# Side-chain swaps in a nanobody against Rhodopirellula ADP-ribosylglycohydrolase

Target, ADP-ribosylglycohydrolase from Rhodopirellula (possibly a single domain): MPQPSPSSELPDHHCPVCGSKQRVFLRYPWYICKECLALAEDGDGRRLEFGNVSFSGGFCFGYADEPDTASRVCGSVFCLIHHRPVYVTEARFGGIVAQPLTSSHTEGMHLYDNVDLTRRTTT

Starting nanobody (numbered sequentially, not by an antibody scheme): QVQLQESGGGLVQAGDSLRLSCAASGRSVSKYVMGWFRQAPGKEREFVAGIMKLLGGTHYADFVKGRFTISRDNVKNTVYLQMNSLKPEDTAVYYCAAADDSGFGTLEERYDYWGQGTQVTVSS

A model of the two together, with the target as the first chain:
């Protein structure tokens, strides 16, 4: 079984949710690790899953308790990990990236075809 | 965690067909981006085919040229690679691999779980 290459020796990079040391990736300096991303939920506490539409790109999300065919294509999602808001979208050159939600994510291209799942839908 | 076991390899003649299977345990294959890779002796491992999680879009390396088809059976929790019109250059160990959601970097780096491989040998 192949093993991944070692990460860079330059500055330490830590998941902003769990604090675990992780590979440095300068394009997304605050990326959330895949283990924490697996905990993503909407405002009602329903577990989310994310993926690319194809190997050439695109972004979609679905609920873990629904059939895969109910998945929704979009540009990005606001959701929650440990009750903290996060921004999830297609990574440049493919894949999925998540980062803590900041004000920069609420403007311009980041809102294109965005689905905000942070709000509760029932009371 | 998912565990993957390939099967269905063997010795065949050029022009023959063969179906590889990748049986998964621990978690449903539908929750992963599943892929097939191969490695011939003395060569780097290379991508063959993949199927996206959720919506199930497929992708193939250019050398496949319509000869191979990836599919999955969620009931049997198995991914298949149907290989038609086999050529001697298809001789390799074939690996099944899974990526659970995120990752960026090279395509190979996105796959976290790997099977042990199954040998395919195509004689001329």
């Amino acid at each position: 079984m192949p093993q991944p290459s070692p990460s860079s020796e330059l500055p330490d990079h830590h998941c902003p949710v769990c604090g675990s040391k992780q590979r440095v990736f300068l394009r997304y300096p605050w990326y959330i690790c895949k283990e924490c991303l697996a905990l993503a939920e909407d405002g009602d506490g329903r577990r989310l899953e994310f993926g690319n539409v194809s190997f050439s790109g695109g972004f979609c999300f679905g609920y873990a308790d629904e059939p895969d065919t109910a998945s929704r294509v979009c540009g990005s999602v606001f959701c929650l990990i440990h009750h903290r808001p996060v921004y999830v979208t297609e990574a440049r050159f493919g894949g999925i990236v998540a980062q803590p939600l900041t004000s920069s994510h609420t403007e311009g291209m980041h809102l294109y075809d965005n689905v905000d799942l942070t709000r509760r839908t029932t009371t | 965690q998912v565990q993957l076991q390939e099967s269905g390899g063997g010795l065949v003649q050029a022009g023959d067909s063969l179906r590889l299977s990748c049986a998964a345990s621990g978690r449903s294959v539908s929750k992963y981006v599943m892929g097939w890779f191969r490695q011939a002796p003395g060569k780097e491992r290379e991508f063959v085919a993949g199927i996206m999680k959720l919506l199930g879009g497929t992708h193939y390396a250019d050398f496949v040229k319509g000869r191979f088809t990836i599919s999955r059976d969620n009931v049997k929790n198995t991914v298949y690679l149907q290989m038609n019109s086999l050529k001697p250059e298809d001789t390799a160990v074939y690996y099944c691999a899974a990526a659970d959601d995120s990752g960026f970097g090279t395509l190979e780096e996105r796959y976290d779980y790997w099977g042990q491989g199954t040998q395919v040998t195509v004689s001329s």

All structures and outcomes here are computed predictions, and none has been confirmed by experiment.

## 1. L55R

Does L55R strengthen predicted binding over the baseline, the best design so far?

Result: No, predicted binding stays about the same, so the starting design remains the baseline. In CDR2, the binder's Leu55 packs against target Cys60 and Ser71. Arginine keeps Cys60, reaches Val73 and hydrogen-bonds to Ser71, including its backbone. Binder Leu54 gains contacts while binder Lys31 loses its packing on target Glu49, so gains and losses may cancel.

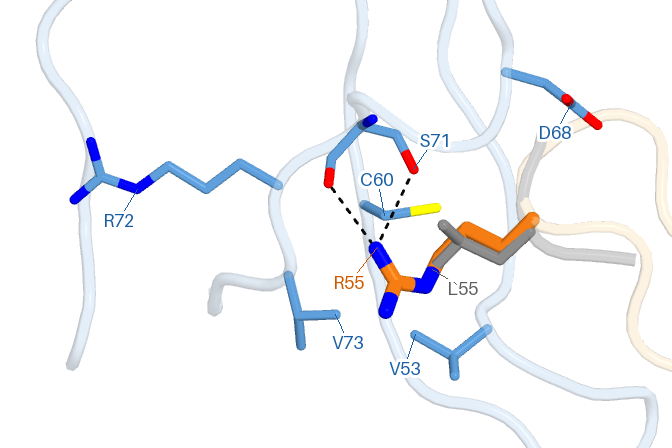
L55R near target Cys60, Ser71 and Val73, with the old side chain gray, the new one orange and target residues blue. Each close-up shows one of several predicted models, with close polar atoms joined by dashes; the text goes by what most predictions agree on, which may be fewer bonds.

## 2. D101N+G103L

I need a binder predicted to be at least as good as the baseline. Does D101N+G103L clear that bar?

Result: Yes, it matches the baseline in the prediction, without replacing it. Position 101 in CDR3 only grazes the target with either residue. Leucine at 103 loses glycine's backbone hydrogen bond to target Ile96, and binder Phe104 leaves target Phe25, Tyr28 and Tyr31 for Asn52. New hydrogen bonds from binder Ser30 and Asn74 to target Asp68 may compensate.

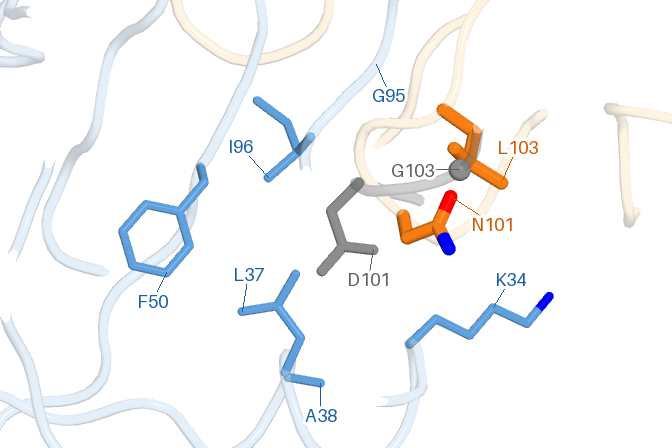
D101N+G103L with target Lys34, Phe50 and Ile96.

## 3. L54I

Imagine a binder that differs from the baseline only by L54I. How would its predicted affinity compare?

Result: Predicted affinity is comparable, and the baseline stands. The binder's Leu54, in CDR2, rests on target Glu49, Phe50 and Cys60. Isoleucine only brushes the surface, and binder Leu55 and Lys31 lose packing too. These losses do not explain the tie, though isoleucine does preserve leucine's size and hydrophobicity.

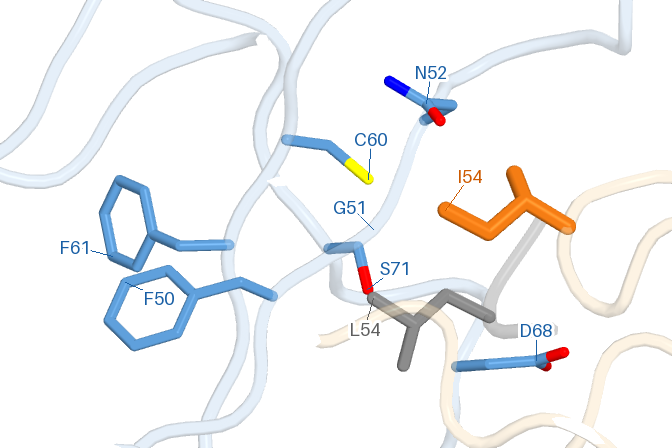
L54I beside target Phe50, Cys60, Asp68 and Ser71.

## 4. L55A

If L55A were made, would predicted binding suffer?

Result: Yes, predicted binding suffers, and the swap is dropped. Binder Leu55 covers target Cys60 and Ser71, whereas the alanine variant cannot be placed reliably. Since arginine is tolerated here, a lone methyl group is probably too short.

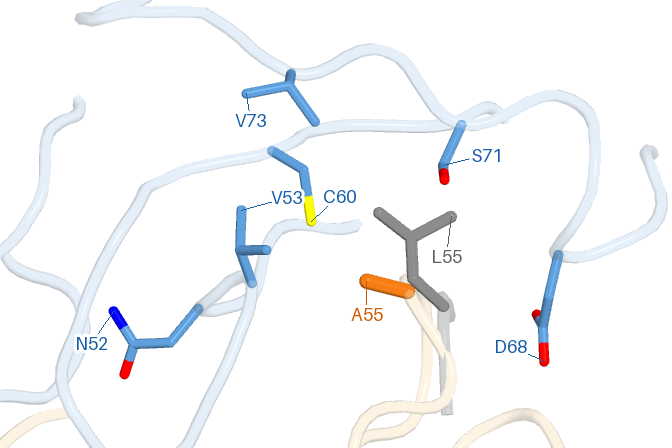
L55A with target Val53, Cys60 and Ser71.

## 5. I51Y+L54S

Could I51Y+L54S cost the binder some of its predicted grip?

Result: Yes, the predicted grip loosens sharply, and both swaps are discarded. No dependable binding geometry emerges. Binder Ile51 hardly meets target Phe55, so tyrosine might instead disturb CDR2 itself. Serine at 54 removes the hydrophobic bulk lying on target Glu49, Phe50 and Cys60. Either could be responsible.

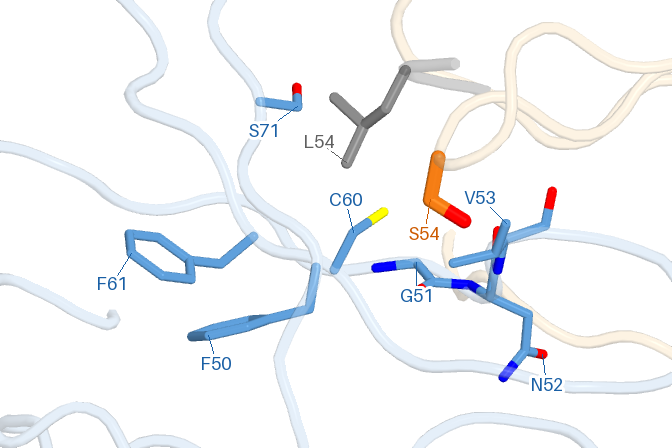
L54S near target Phe50, Cys60 and Phe61, with the variant overlaid on the earlier design's pose.

## 6. K53M+H59L

Does K53M+H59L strengthen predicted binding?

Result: No, predicted binding gets much weaker, and the baseline stays. In CDR2, binder Lys53 hydrogen-bonds to the backbone of target Phe50, and binder His59 leans on target Phe55. The variant's placement is uncertain. Neither new side chain can donate a hydrogen bond, which may matter, but their effects cannot be separated.

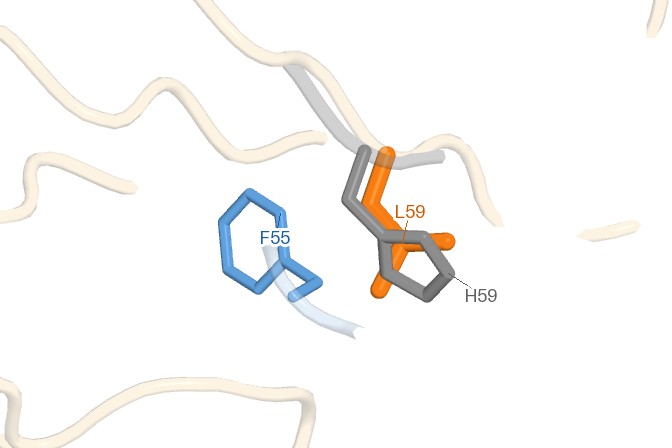
H59L next to target Phe55.

## 7. R110G

Does R110G meet the bar of predicted binding at least as good as the baseline's?

Result: Yes, it draws level in the prediction, and the baseline is retained. Binder Arg110, in CDR3, only skims target Asn52, Gly94 and Gly95, and glycine makes no lasting contact. The binder shifts, bringing its Ser102 onto target Asn52 and its Phe104 off target Phe25, Tyr28 and Tyr31. The arginine appears dispensable, although the contacts leave unclear why the shift costs so little.

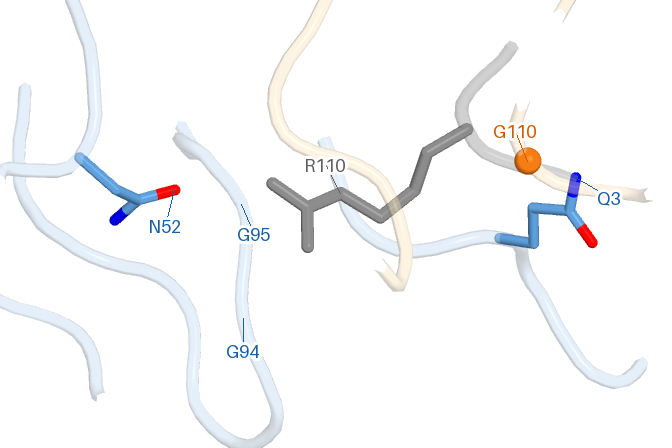
R110G with target Asn52, Gly94 and Gly95.

## 8. K53T

Suppose only K53T separates a variant from the baseline. How would its predicted affinity compare?

Result: Predicted affinity is lower, so lysine stays. The variant has no trustworthy pose. Short, branched threonine probably cannot reproduce the hydrogen bond that binder Lys53 makes to the backbone of target Phe50, and it also lacks the positive charge.

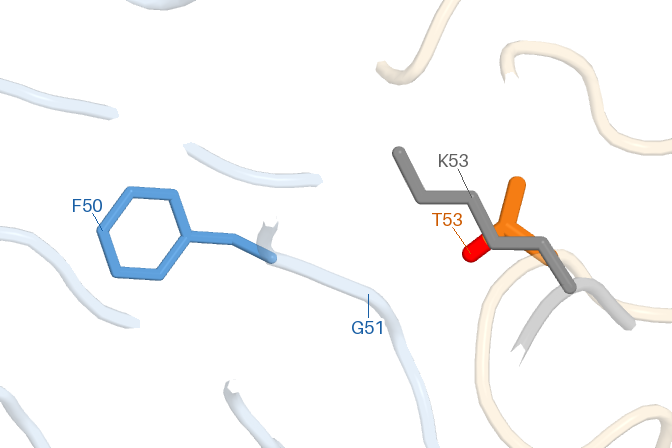
K53T beside target Phe50 and Gly51.

## 9. S102I+E109Y

Would predicted binding suffer under S102I+E109Y?

Result: No, predicted binding improves, and this variant becomes the baseline. In CDR3, binder position 109 trades a salt bridge with target Arg23 for tyrosine packing on target Phe55, which binder Leu107 relinquishes. Ile102 makes no steady contact where serine made only faint ones. Binder Ser30 and Asn74 gain hydrogen bonds to target Asp68. Ring-on-ring packing plausibly helps, but neither swap is tested alone.

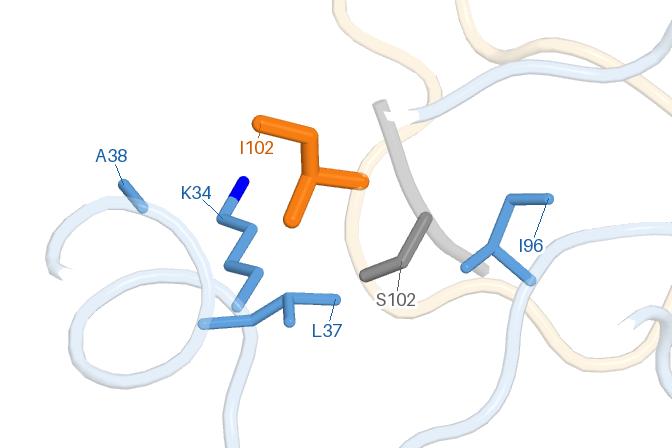
S102I near target Lys34, Leu37 and Ile96.

## 10. L54N

Could L54N loosen the binder's predicted grip?

Result: Yes, the predicted grip loosens greatly, and leucine is kept. In this baseline, binder Leu54 nestles against target Glu49, Phe50, Cys60 and Phe61. With asparagine, no convincing complex forms. Asparagine is close to leucine in size but polar, suggesting that this patch needs a hydrophobic partner.

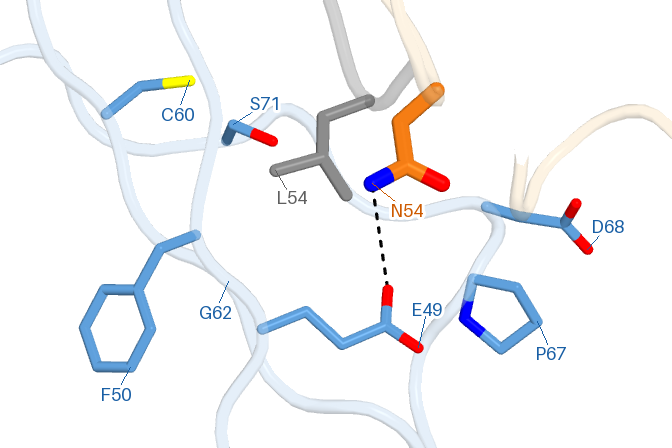
L54N with target Glu49, Phe50 and Cys60.

## 11. L54Y+H59V

Does L54Y+H59V make predicted binding stronger?

Result: No, predicted binding is far weaker, and neither swap is kept. Binder Leu54 sits on the patch around target Phe50 and Cys60, and binder His59 on target Phe55, but the variant cannot be positioned with confidence. Tyrosine may be too bulky for the first site, or valine poorly shaped for the second.

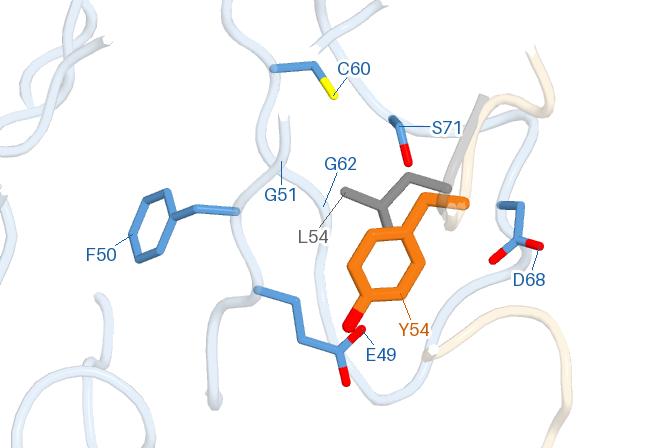
L54Y near target Glu49, Phe50 and Cys60, with the variant overlaid on the earlier design's pose.

## 12. L107S

I want predicted binding no worse than the baseline's. Does L107S deliver?

Result: No, it falls short in the prediction and is set aside. Binder Leu107, in CDR3, lightly touches target Phe55, Phe93 and Gly94, while serine holds no contact. Binder Phe104 gains packing on target Asn52, Phe55 and Gly94, and binder Asn74 loses its hydrogen bond to target Asp68. Leucine may therefore help shape the loop despite touching so little.

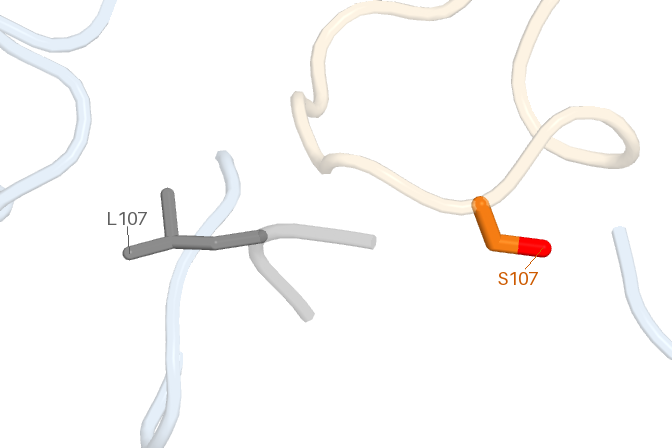
L107S with the old binder overlaid on the new pose and no target residue close enough to be drawn.

## 13. K31L

Picture the baseline with K31L as its only change. How would predicted affinity compare?

Result: Predicted affinity is higher, making this the new baseline. In CDR1, binder Lys31 packs on target Glu49 and forms a salt bridge with it. Leucine keeps the packing and adds target Pro67, which binder Ser30 now also contacts. Binder Arg27 and Lys53 take over the salt bridging to Glu49. The binder seems to gain hydrophobic contact while still satisfying that charge.

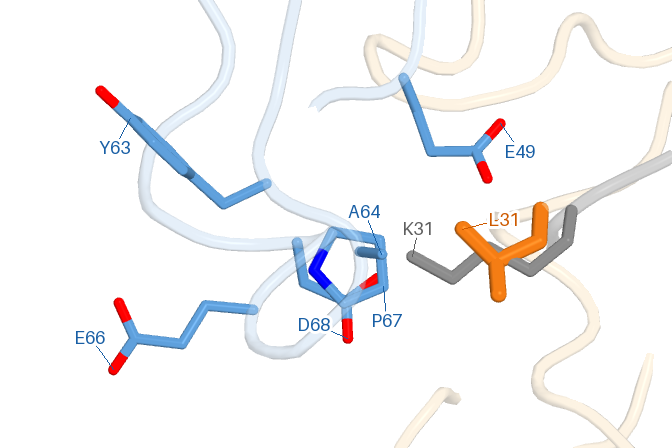
K31L with target Glu49 and Pro67.

## 14. H59N+Y109V

If H59N+Y109V were introduced, would predicted binding suffer?

Result: No, predicted binding improves, and both swaps join the baseline. Binder Asn59 and Val109 pack on target Phe55, as their larger predecessors did. Target Asn52 loses a hydrogen bond from binder Tyr109 and packing from Leu107, but gains packing from Ile102. Smaller side chains may fit better around Phe55, though the gain cannot be assigned to either swap.

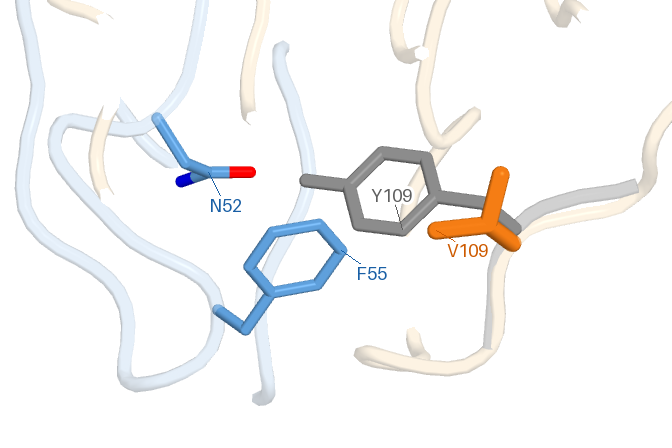
Y109V beside target Asn52 and Phe55.

## 15. G50L+L55Y

Could G50L+L55Y cost the binder some predicted grip?

Result: Yes, the predicted grip loosens, and the baseline is unchanged. In CDR2, binder Leu50 packs on target Phe55, which glycine hardly reached, but binder Val33 and Met52 lose that ring. Tyrosine at 55 keeps target Val53 and exchanges Cys60 and Ser71 for Val73. Binder Gly57 gains a backbone hydrogen bond to target Val53, while Gly103 loses its own to target Ile96. Added bulk at either position may displace better contacts.

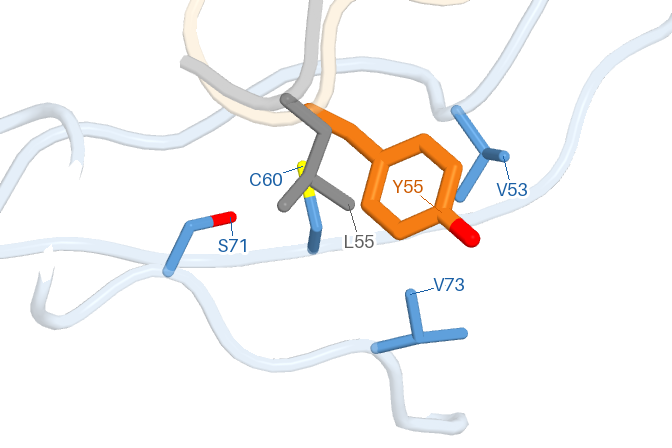
L55Y with target Val53, Cys60, Ser71 and Val73.

## 16. L55R+T106A

Does L55R+T106A strengthen predicted binding?

Result: No, predicted binding gets weaker, and the pair is dropped. Binder Arg55 again hydrogen-bonds to target Ser71 and packs on Cys60 and Val73, giving up leucine's contact with Val53. In CDR3, Ala106 loses threonine's backbone hydrogen bond to target Phe93, and binder Leu107 leaves target Ser56 and Gly94. L55R alone was neutral, which casts suspicion on T106A, but that was on a different baseline.

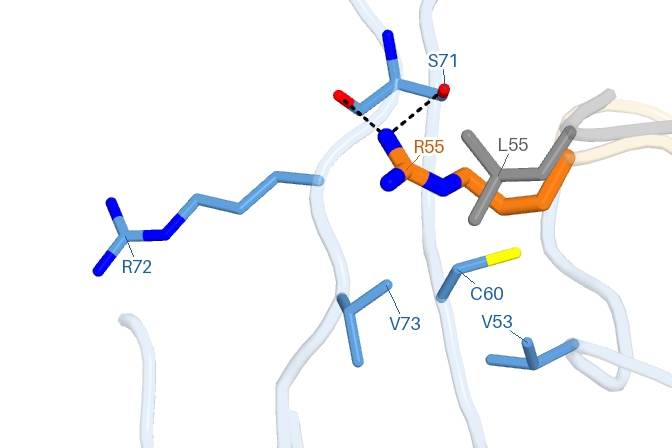
L55R near target Val53, Cys60, Ser71 and Val73.

## What the predictions favor

The best design is variant 14, which carries K31L+H59N+S102I+E109V relative to the start. It is predicted to bind far better, with a confidently modelled interface.

Its sequence is: QVQLQESGGGLVQAGDSLRLSCAASGRSVSLYVMGWFRQAPGKEREFVAGIMKLLGGTNYADFVKGRFTISRDNVKNTVYLQMNSLKPEDTAVYYCAAADDIGFGTLEVRYDYWGQGTQVTVSS

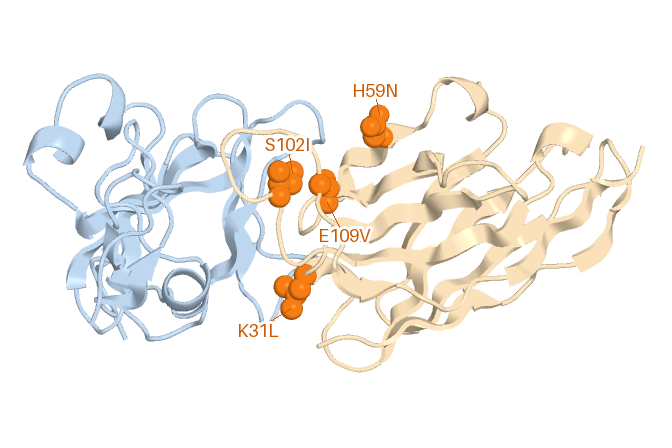
The whole final complex, with the target pale blue, the binder pale orange and side chains that differ from the start as orange spheres.

The predictions favor a medium-sized aliphatic residue at binder position 54, against target Phe50, Cys60 and Phe61. Leucine or isoleucine serves, while asparagine and the pairs containing serine or tyrosine fare far worse. Binder position 55 appears to need enough reach for target Cys60 and Ser71, which leucine and arginine supply and alanine lacks.

Around target Glu49, they favor hydrophobic Leu31 on the binder, touching target Pro67, with binder Arg27 and Lys53 providing positive charge. Lys53 also bonds to the backbone of target Phe50 and is best left in place. Nearby, binder Ser30 and Asn74 hydrogen-bond to target Asp68.

Target Phe55 is surrounded by binder Val33, Met52, Asn59, Leu107 and Val109, so moderately sized, mostly nonpolar side chains seem to suit it. In CDR3, binder Gly103, Gly105 and Thr106 make backbone hydrogen bonds to target Ile96, Gly94 and Phe93, respectively. Binder Phe104 lies against target Phe25, Tyr28 and Tyr31, although two variants lose that packing at little predicted cost.

The predictions argue against a polar residue at binder position 54 and against shortening 53, 55 or 107. More tentatively, since the evidence comes from paired swaps, they discourage crowding target Phe55 or disturbing the CDR3 backbone bonds.